# Designing a minibinder for a Sediminispirochaeta anti-sigma-factor antagonist

Target sequence: MERGRYFVAEREGITFIRMVGNLKYTGSSGFDMFLDDFLSQEYRDVVVDLSDAVFIDSTNLGLLARIAERSRRMGKPPVTLISPHNDINRILRSVRFDRIFHIVSSLDTPESLEELEVGGSHTASQQNDNLNMILRAHKALINLDDANRHEFQDVVDLLEQHQQKQNG

Starting minibinder, 67 residues: MRDDDDDEDDFIIAEQLEIAAFAVKNDNSDDFRDLVERILKRLAKRAGSEEGKRLIEELIEALKKRQ

This is the structural model for those sequences.
Amino acid sequence: MERGRYFVAEREGITFIRMVGNLKYTGSSGFDMFLDDFLSQEYRDVVVDLSDAVFIDSTNLGLLARIAERSRRMGKPPVTLISPHNDINRILRSVRFDRIFHIVSSLDTPESLEELEVGGSHTASQQNDNLNMILRAHKALINLDDANRHEFQDVVDLLEQHQQKQNG
Amino acid sequence: MRDDDDDEDDFIIAEQLEIAAFAVKNDNSDDFRDLVERILKRLAKRAGSEEGKRLIEELIEALKKRQ
């Protein structure tokens, strides 16, 4: 199964993010780091391309939710997701992304995008970094739609309790 | 409850199970394990499919045996 890969380009003030393959939290730390930097700045528009995604886990959905959350705070219209495949669209609907994002089957995107580096080449000992990423991602899912709160609040409570022990 | 809702519930339950497994791997205190077990029992009540229900029950048994 192909591991997740993430690509970025900017064209005419629009940031394009392409997410490819099996998108799981174990491979998303570089994308999380990119988002930390990107979302701290002013940006115009974001388009996320899921055309080549095979699977997307709830953590990666939560990373997208962080983008939507920031865009709402800036007063921008919904972020566009390019998602032509029914299997992925069912997953997107399960977390109410059909209400949160502007989902289209196709859109013109740059031909050349730059692949994001795998987050600092850290080893499996990045368990604390993964914990923080997973927690922030699921909080973003909950914040965007009350239905997601009912689904993920127990998990968020669990991870927050664990994080409090780490930060003691 | 719609058929599409059942499939969406299976994805949500599977993701919550993956996160619970991550948490158990990183914290073995008795209080934490009790919390995880309560979460898994709530998820089992919500499971929309026999496969989801079976996976949750297997995880609960595995959690108890690791004591």
């Amino acid at each position: 199964m192909e591991r997740g890969r993430y690509f970025v380009a900017e064209r005419e003030g629009i940031t394009f993010i392409r997410m490819v393959g099996n998108l799981k939290y174990t491979g998303s730390s570089g994308f999380d780091m990119f988002l930390d930097d990107f979302l701290s700045q002013e940006y115009r528009d974001v388009v996320v391309d899921l055309s080549d995604a095979v699977f997307i886990d709830s953590t990666n959905l939560g990373l997208l939710a962080r983008i939507a959350e920031r865009s709402r705070r800036m007063g921008k219209p919904p972020v566009t997701l390019i998602s032509p495949h029914n299997d992925i669209n069912r997953i997107l609907r399960s977390v109410r992304f059909d209400r949160i994002f502007h989902i289209v089957s196709s859109l013109d995107t740059p031909e050349s995008l730059e692949e994001l580096e795998v987050g600092g080449s850290h080893t499996a000992s990045q368990q604390n970094d993964n914990l923080n990423m997973i927690l922030r991602a699921h909080k973003a899912l909950i914040n965007l739609d009350d239905a997601n709160r009912h689904e993920f609040q127990d998990v968020v409570d669990l991870l927050e309790q664990h994080q409090q022990k780490q930060n003691g | 409850m719609r058929d599409d809702d059942d499939d969406e519930d299976d994805f949500i339950i599977a993701e919550q199970l993956e996160i619970a497994a991550f948490a158990v791997k990183n914290d073995n205190s008795d209080d934490f394990r009790d919390l995880v077990e309560r979460i898994l029992k709530r998820l089992a009540k919500r499971a929309g499919s026999e496969e989801g229900k079976r996976l949750i029950e297997e995880l609960i048994e595995a959690l108890k045996k690791r004591q």

The target is an anti-sigma-factor antagonist from Sediminispirochaeta. Binder helix 1 runs from the target's I91 and S94, past polar D57 and S58, toward Y25 and L131. Binder helix 2 lies along a helical stretch of the target that offers acidic E151 and D154, hydrophobic V155 and L158, and then H162 and K165.

All structures and outcomes here are computed predictions, not laboratory measurements. Each candidate is built from, and compared with, the current lead, meaning the best design so far.

## A to V at position 23

Binder A23, in helix 1, rests against target L158. Swapping in valine leaves predicted binding about the same. The branched side chain also reaches target H162, but that apparently adds little here, and alanine stays.

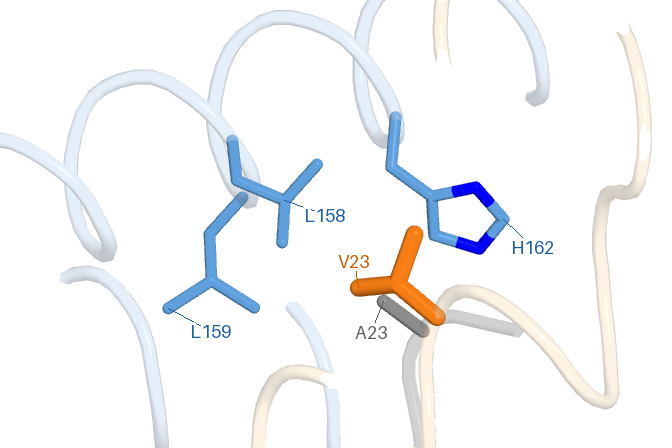
A to V at position 23, with the old side chain gray, the new one orange, and target L158, L159 and H162 blue. The close-ups each come from a single predicted structure, whose polar contacts are dashed; the text counts only contacts that most of the models share.

## V to L at position 36

In helix 2, binder V36 also touches target L158. The candidate performs on a par with the current lead in silico and is set aside. Leucine only grazes L158, so a longer side chain does not guarantee closer packing.

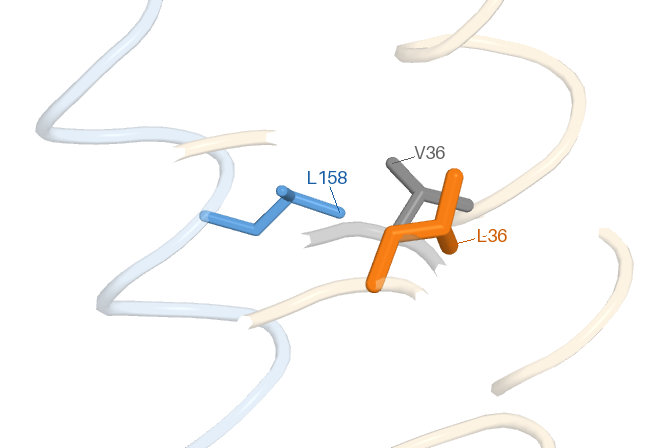
V to L at position 36, beside target L158.

## I to F at position 39

Binder I39 sits one helical turn further on, against target D154 and L158. This mutation is predicted to boost binding greatly and is carried forward. Phenylalanine keeps both contacts and adds target V155, probably because its broad ring covers the hydrophobic patch more fully.

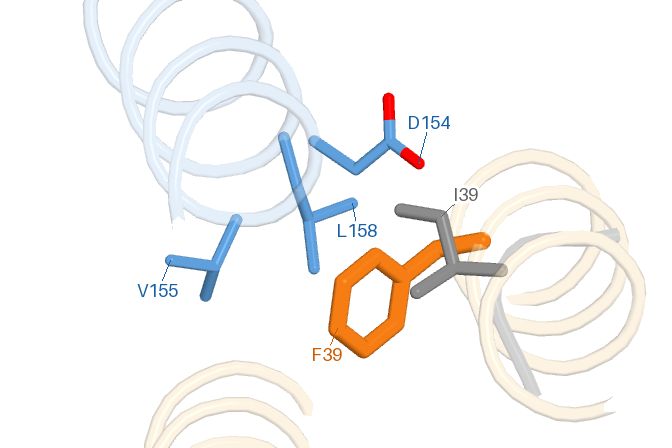
I to F at position 39, with target D154, V155 and L158.

## F to I at position 11, D to R at 27, F to L at 39

Binder F11, in helix 1, touches target F55, D57, L61 and I91. The binder's loop residue D27 pairs with target K165, while F39 covers the V155 patch. The candidate is a far poorer predicted binder, with no reliable placement on the target. Smaller hydrophobic groups or a positive charge near K165 could each be responsible.

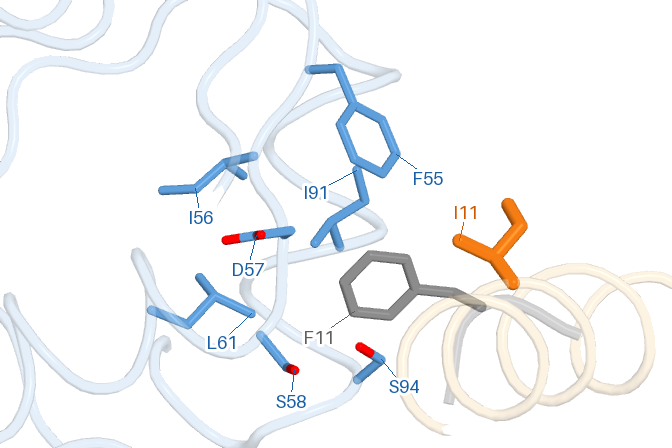
F to I at position 11, with target F55, D57, L61 and I91.

## F to W at position 11, F to I at 32, F to M at 39

Alongside binder F11 and F39, this candidate replaces F32, which lies against target L158 and H162. It underperforms badly in silico. Its pose is too uncertain to interpret, and the loss cannot be assigned to any one ring.

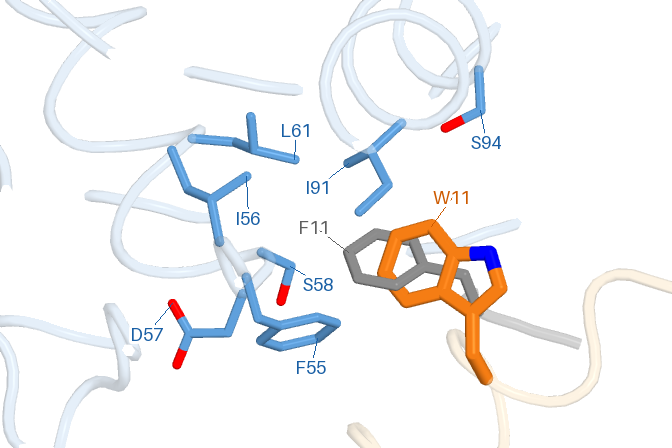
F to W at position 11, with target F55, L61 and I91.

## I to Y at position 12, F to D at 22, L to E at 35

Binder I12 touches target E151 and F152, F22 meets target Y25, L131, I134 and their neighbours, and L35 touches target Q161. The candidate is predicted to bind more tightly and becomes the current lead.

Y12 adds a contact with target S58 and a hydrogen bond to S94. D22 trades broad packing for a hydrogen bond to target Y25, and E35 stays against Q161. The unchanged binder E15 gains hydrogen bonds to target T59. This richer polar network may explain the gain, though no mutation is tested alone.

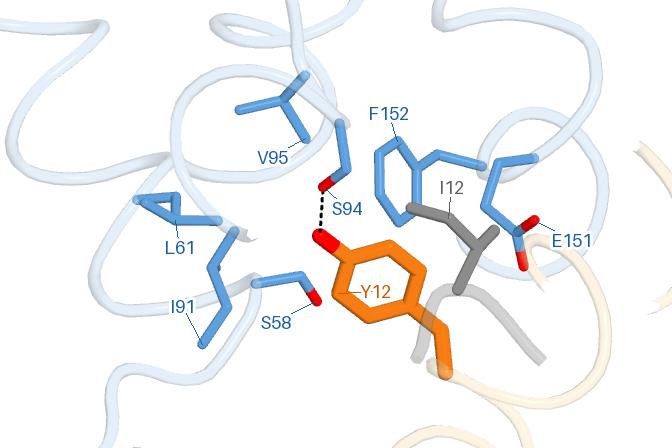
I to Y at position 12, among target S58, S94, E151 and F152.

## E to N at position 15, E to T at 18, A to K at 23

Binder E15 hydrogen-bonds to target S58 and T59, E18 leans on target Y25, and A23 now touches target L131. Together the mutations are predicted to diminish binding sharply, and no dependable pose emerges. Asparagine may be too short for the glutamate's bonds, and lysine may fit poorly among leucines.

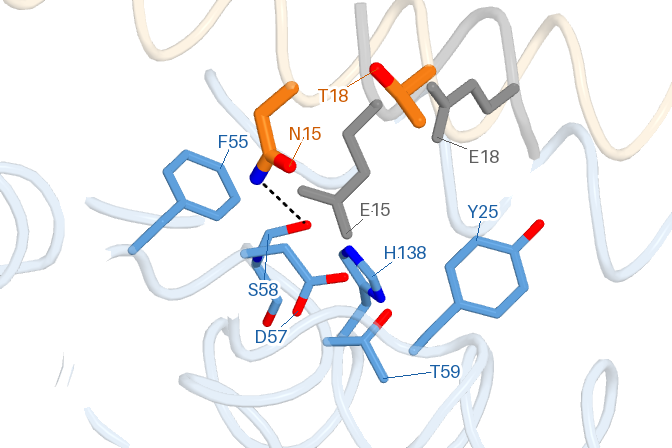
E to N at position 15 and E to T at 18, near target Y25, S58 and T59.

## F to M at position 11, F to M at 32, L to K at 59

Binder F11 now contacts target F55 and I91, and F32 contacts target L158, H162 and K165. Binder L59, in helix 3, has no consistent target partner. The candidate outperforms the current lead in silico, so all three mutations are kept.

M11 touches target I91 and S94, M32 keeps only H162, and K59 remains off the interface. These contacts do not explain the improvement.

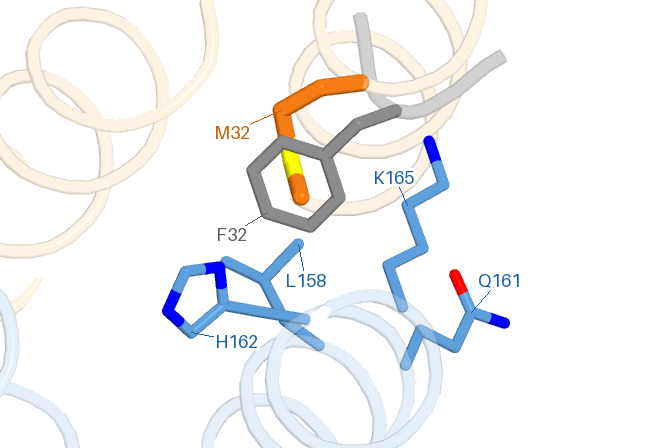
F to M at position 32, with target L158, H162 and K165.

## D to K at position 9

Binder D9, in helix 1, sits near another negative charge, target E151. Reversing its charge leaves predicted binding essentially unchanged, and D9 stays. Lysine finds no lasting partner, and the repulsion it removes is probably minor.

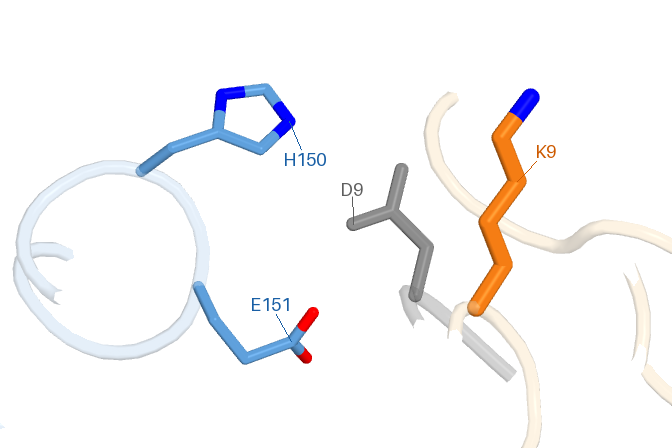
D to K at position 9, near target H150 and E151.

## E to Q at position 15

Binder E15 bonds to the backbone and side chains of target S58 and T59, despite lying near acidic D57. The glutamine version is predicted to bind much more weakly. Of those bonds, only the one to the S58 backbone survives. A carboxylate accepts hydrogen bonds through both oxygens, which may suit this site better than an amide in this design.

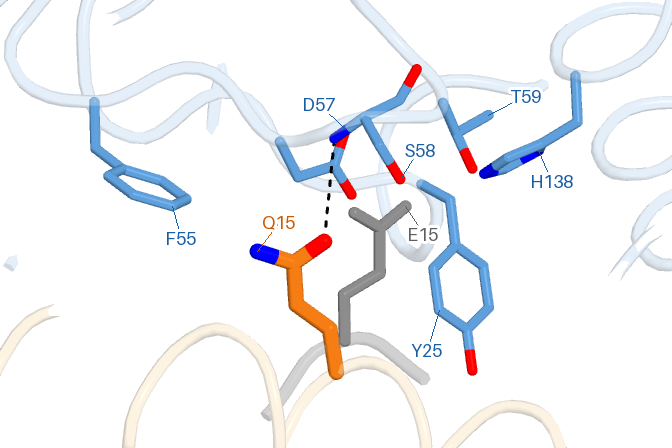
E to Q at position 15, with target D57, S58 and T59.

## D to K at position 9, E to Q at 18, E to I at 35

Binder D9 neighbours target E151, E18 has a backbone hydrogen bond with target Y25, and E35 bonds to target Q161. Predicted binding falls steeply, leaving no trustworthy pose. Since K9 alone is neutral, suspicion falls on the other two mutations or the combination.

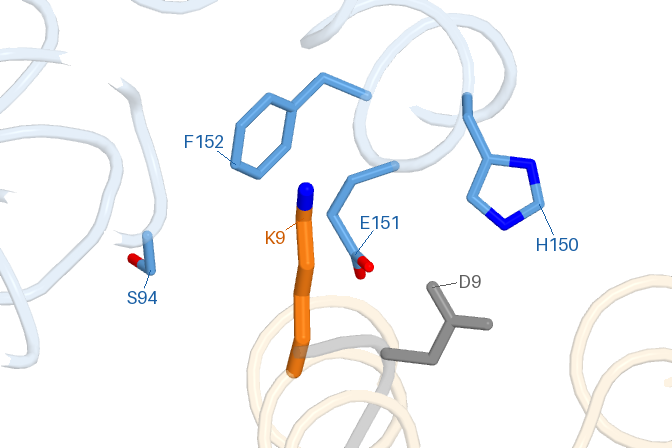
D to K at position 9, laid onto the earlier design's pose near target H150 and E151.

## M to S at position 11, E to T at 18, D to H at 22

Binder M11 rests on target I91 and S94, while E18 and D22 both engage target Y25. This candidate underperforms by a wide margin in silico. S11 touches only target F55, T18 loses the backbone bond, and binder Y12 loses its bond to S94. H22 still bonds to Y25 and adds packing, but the losses plausibly outweigh that.

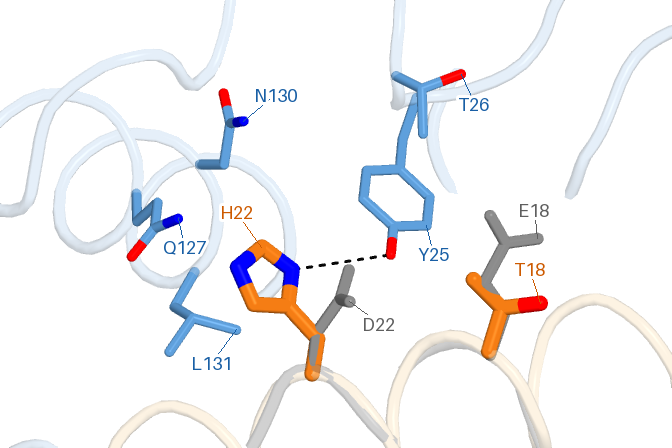
D to H at position 22 and E to T at 18, with target Y25 and L131.

## A to V at position 23, revisited

In the current lead, binder A23 only brushes target L131. This time valine is predicted to boost binding, and it is carried forward. It bridges target L131, L158 and H162. The same mutation is neutral in the starting design, so the intervening changes, perhaps the removal of bulky binder F22, seem to leave a gap worth filling.

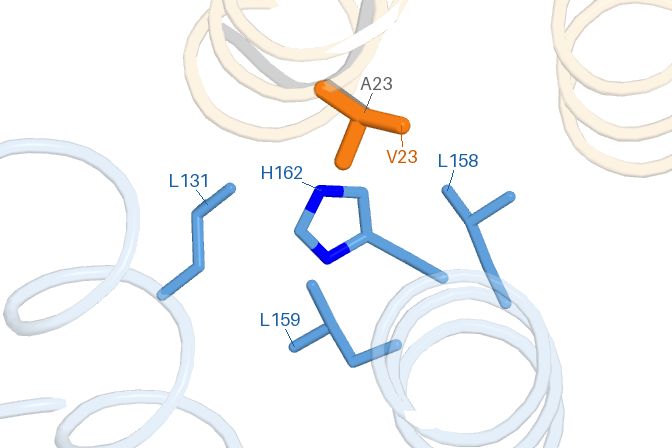
A to V at position 23, among target L131, L158 and H162.

## D to K at position 9, N to A at 26, E to I at 35

Binder D9 grazes target E151, N26 hydrogen-bonds to target H162 and the A124 backbone, and E35 touches target Q161. Predicted binding holds about level, and the current lead stands. A26 gives up both bonds, while K9 and I35 keep similar contacts. Those bonds may be dispensable, or offset by a new salt bridge from binder E8 to target R90.

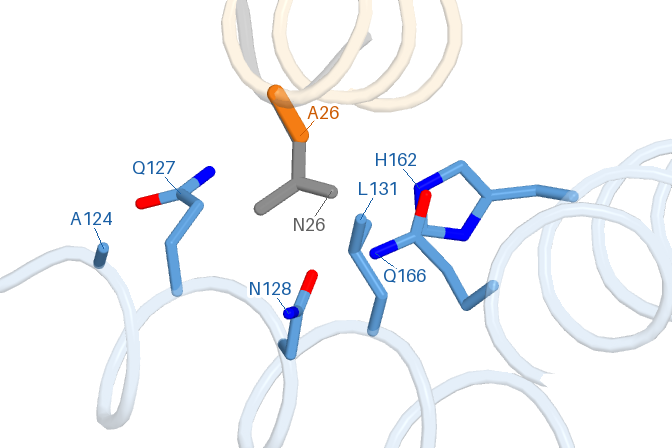
N to A at position 26, with target A124, N128, L131 and H162.

## D to L at position 9, D to N at 31, F to L at 39

Binder D9 and D31 lightly touch target E151 and K165, respectively, whereas F39 spans target D154, V155 and L158. The result is a much poorer predicted binder. The pose shifts, with L9 against E151, N31 out of contact and L39 reaching only D154. Losing the ring is a likely cause, though it is not isolated.

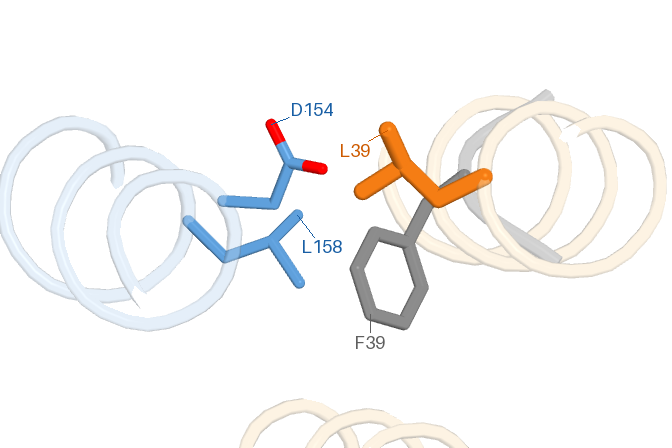
F to L at position 39, with the old binder laid onto the new pose beside target D154 and L158.

## E to Q at position 15, revisited

Binder E15 still bonds to target S58 and T59, now in a design carrying V23. Here glutamine makes little difference in silico, and it is not adopted. Q15 loses T59 again but keeps both bonds to S58. That extra bond, or support from V23, may make the mutation tolerable.

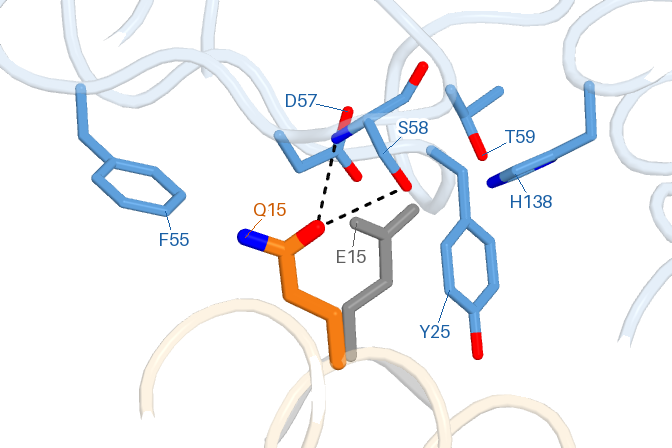
E to Q at position 15, near target Y25, S58 and T59.

## E to P at position 15, F to Y at 39, R to S at 46

Binder E15 holds target S58 and T59, F39 covers the V155 patch, and R46 forms salt bridges with target E151 and D154. The candidate is predicted to bind far more weakly. Y39 preserves the ring's contacts, but P15 loses the hydrogen bonds and S46 the salt bridges. Those losses are the likelier causes, and proline may also distort helix 1.

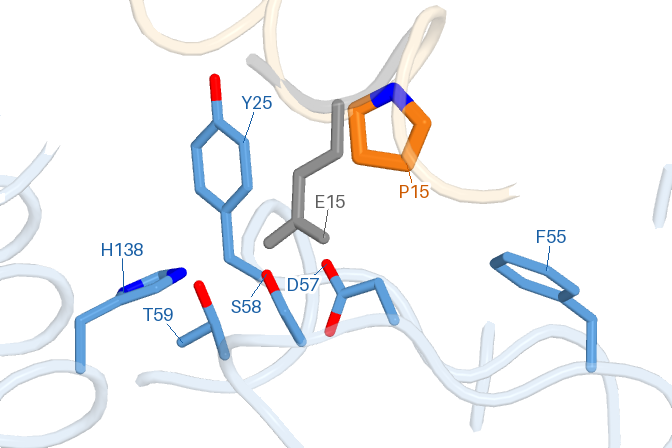
E to P at position 15, with target F55, D57, S58 and T59.

## Y to F at position 12

Binder Y12 lies against target S58, E151 and F152 and hydrogen-bonds to S94. Removing its hydroxyl gives a comparable predicted binder, so tyrosine stays. F12 loses the bond but adds target L61, I91 and V95, suggesting that hydrophobic packing compensates.

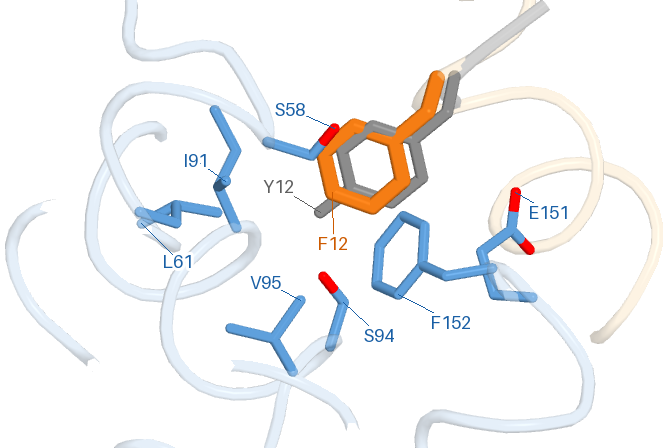
Y to F at position 12, among target L61, I91, S94, V95 and F152.

## The final design and what the target favors

The best design is the candidate that adds V23 on its second test. It carries M11, Y12, D22, V23, M32, E35, F39 and K59, has a confidently modelled interface, and far outperforms the start in silico.

Final sequence: MRDDDDDEDDMYIAEQLEIAADVVKNDNSDDMRDEVERFLKRLAKRAGSEEGKRLIEEKIEALKKRQ

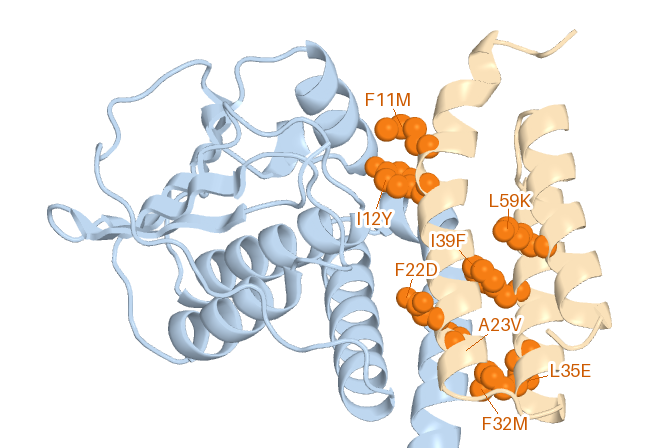
The final complex, with the target pale blue, the binder pale orange and side chains that differ from the start as orange spheres.

The predictions most clearly favor phenylalanine at binder position 39, covering target D154, V155 and L158. They also favor valine at 23, between target L131, L158 and H162, once the other mutations are in place. Both preferences rest on single mutations.

Elsewhere on the binder, glutamate is the safest choice at 15 for bonding to target S58 and T59, since glutamine is tolerated in only one of two backgrounds. Position 12 accepts either tyrosine or phenylalanine. Methionines at 11 and 32 and aspartate at 22 are favored only as parts of combinations. Binder I19 supplies hydrophobic packing, and R42 and R46 complement the target's acidic E151 and D154 patch, though none is tested alone.

The predictions disfavor combinations that put leucine or methionine at binder position 39, asparagine or proline at 15, or a replacement for E18 beside target Y25. Reversing the charge at 9 or lengthening the side chain at 36 brings no predicted benefit.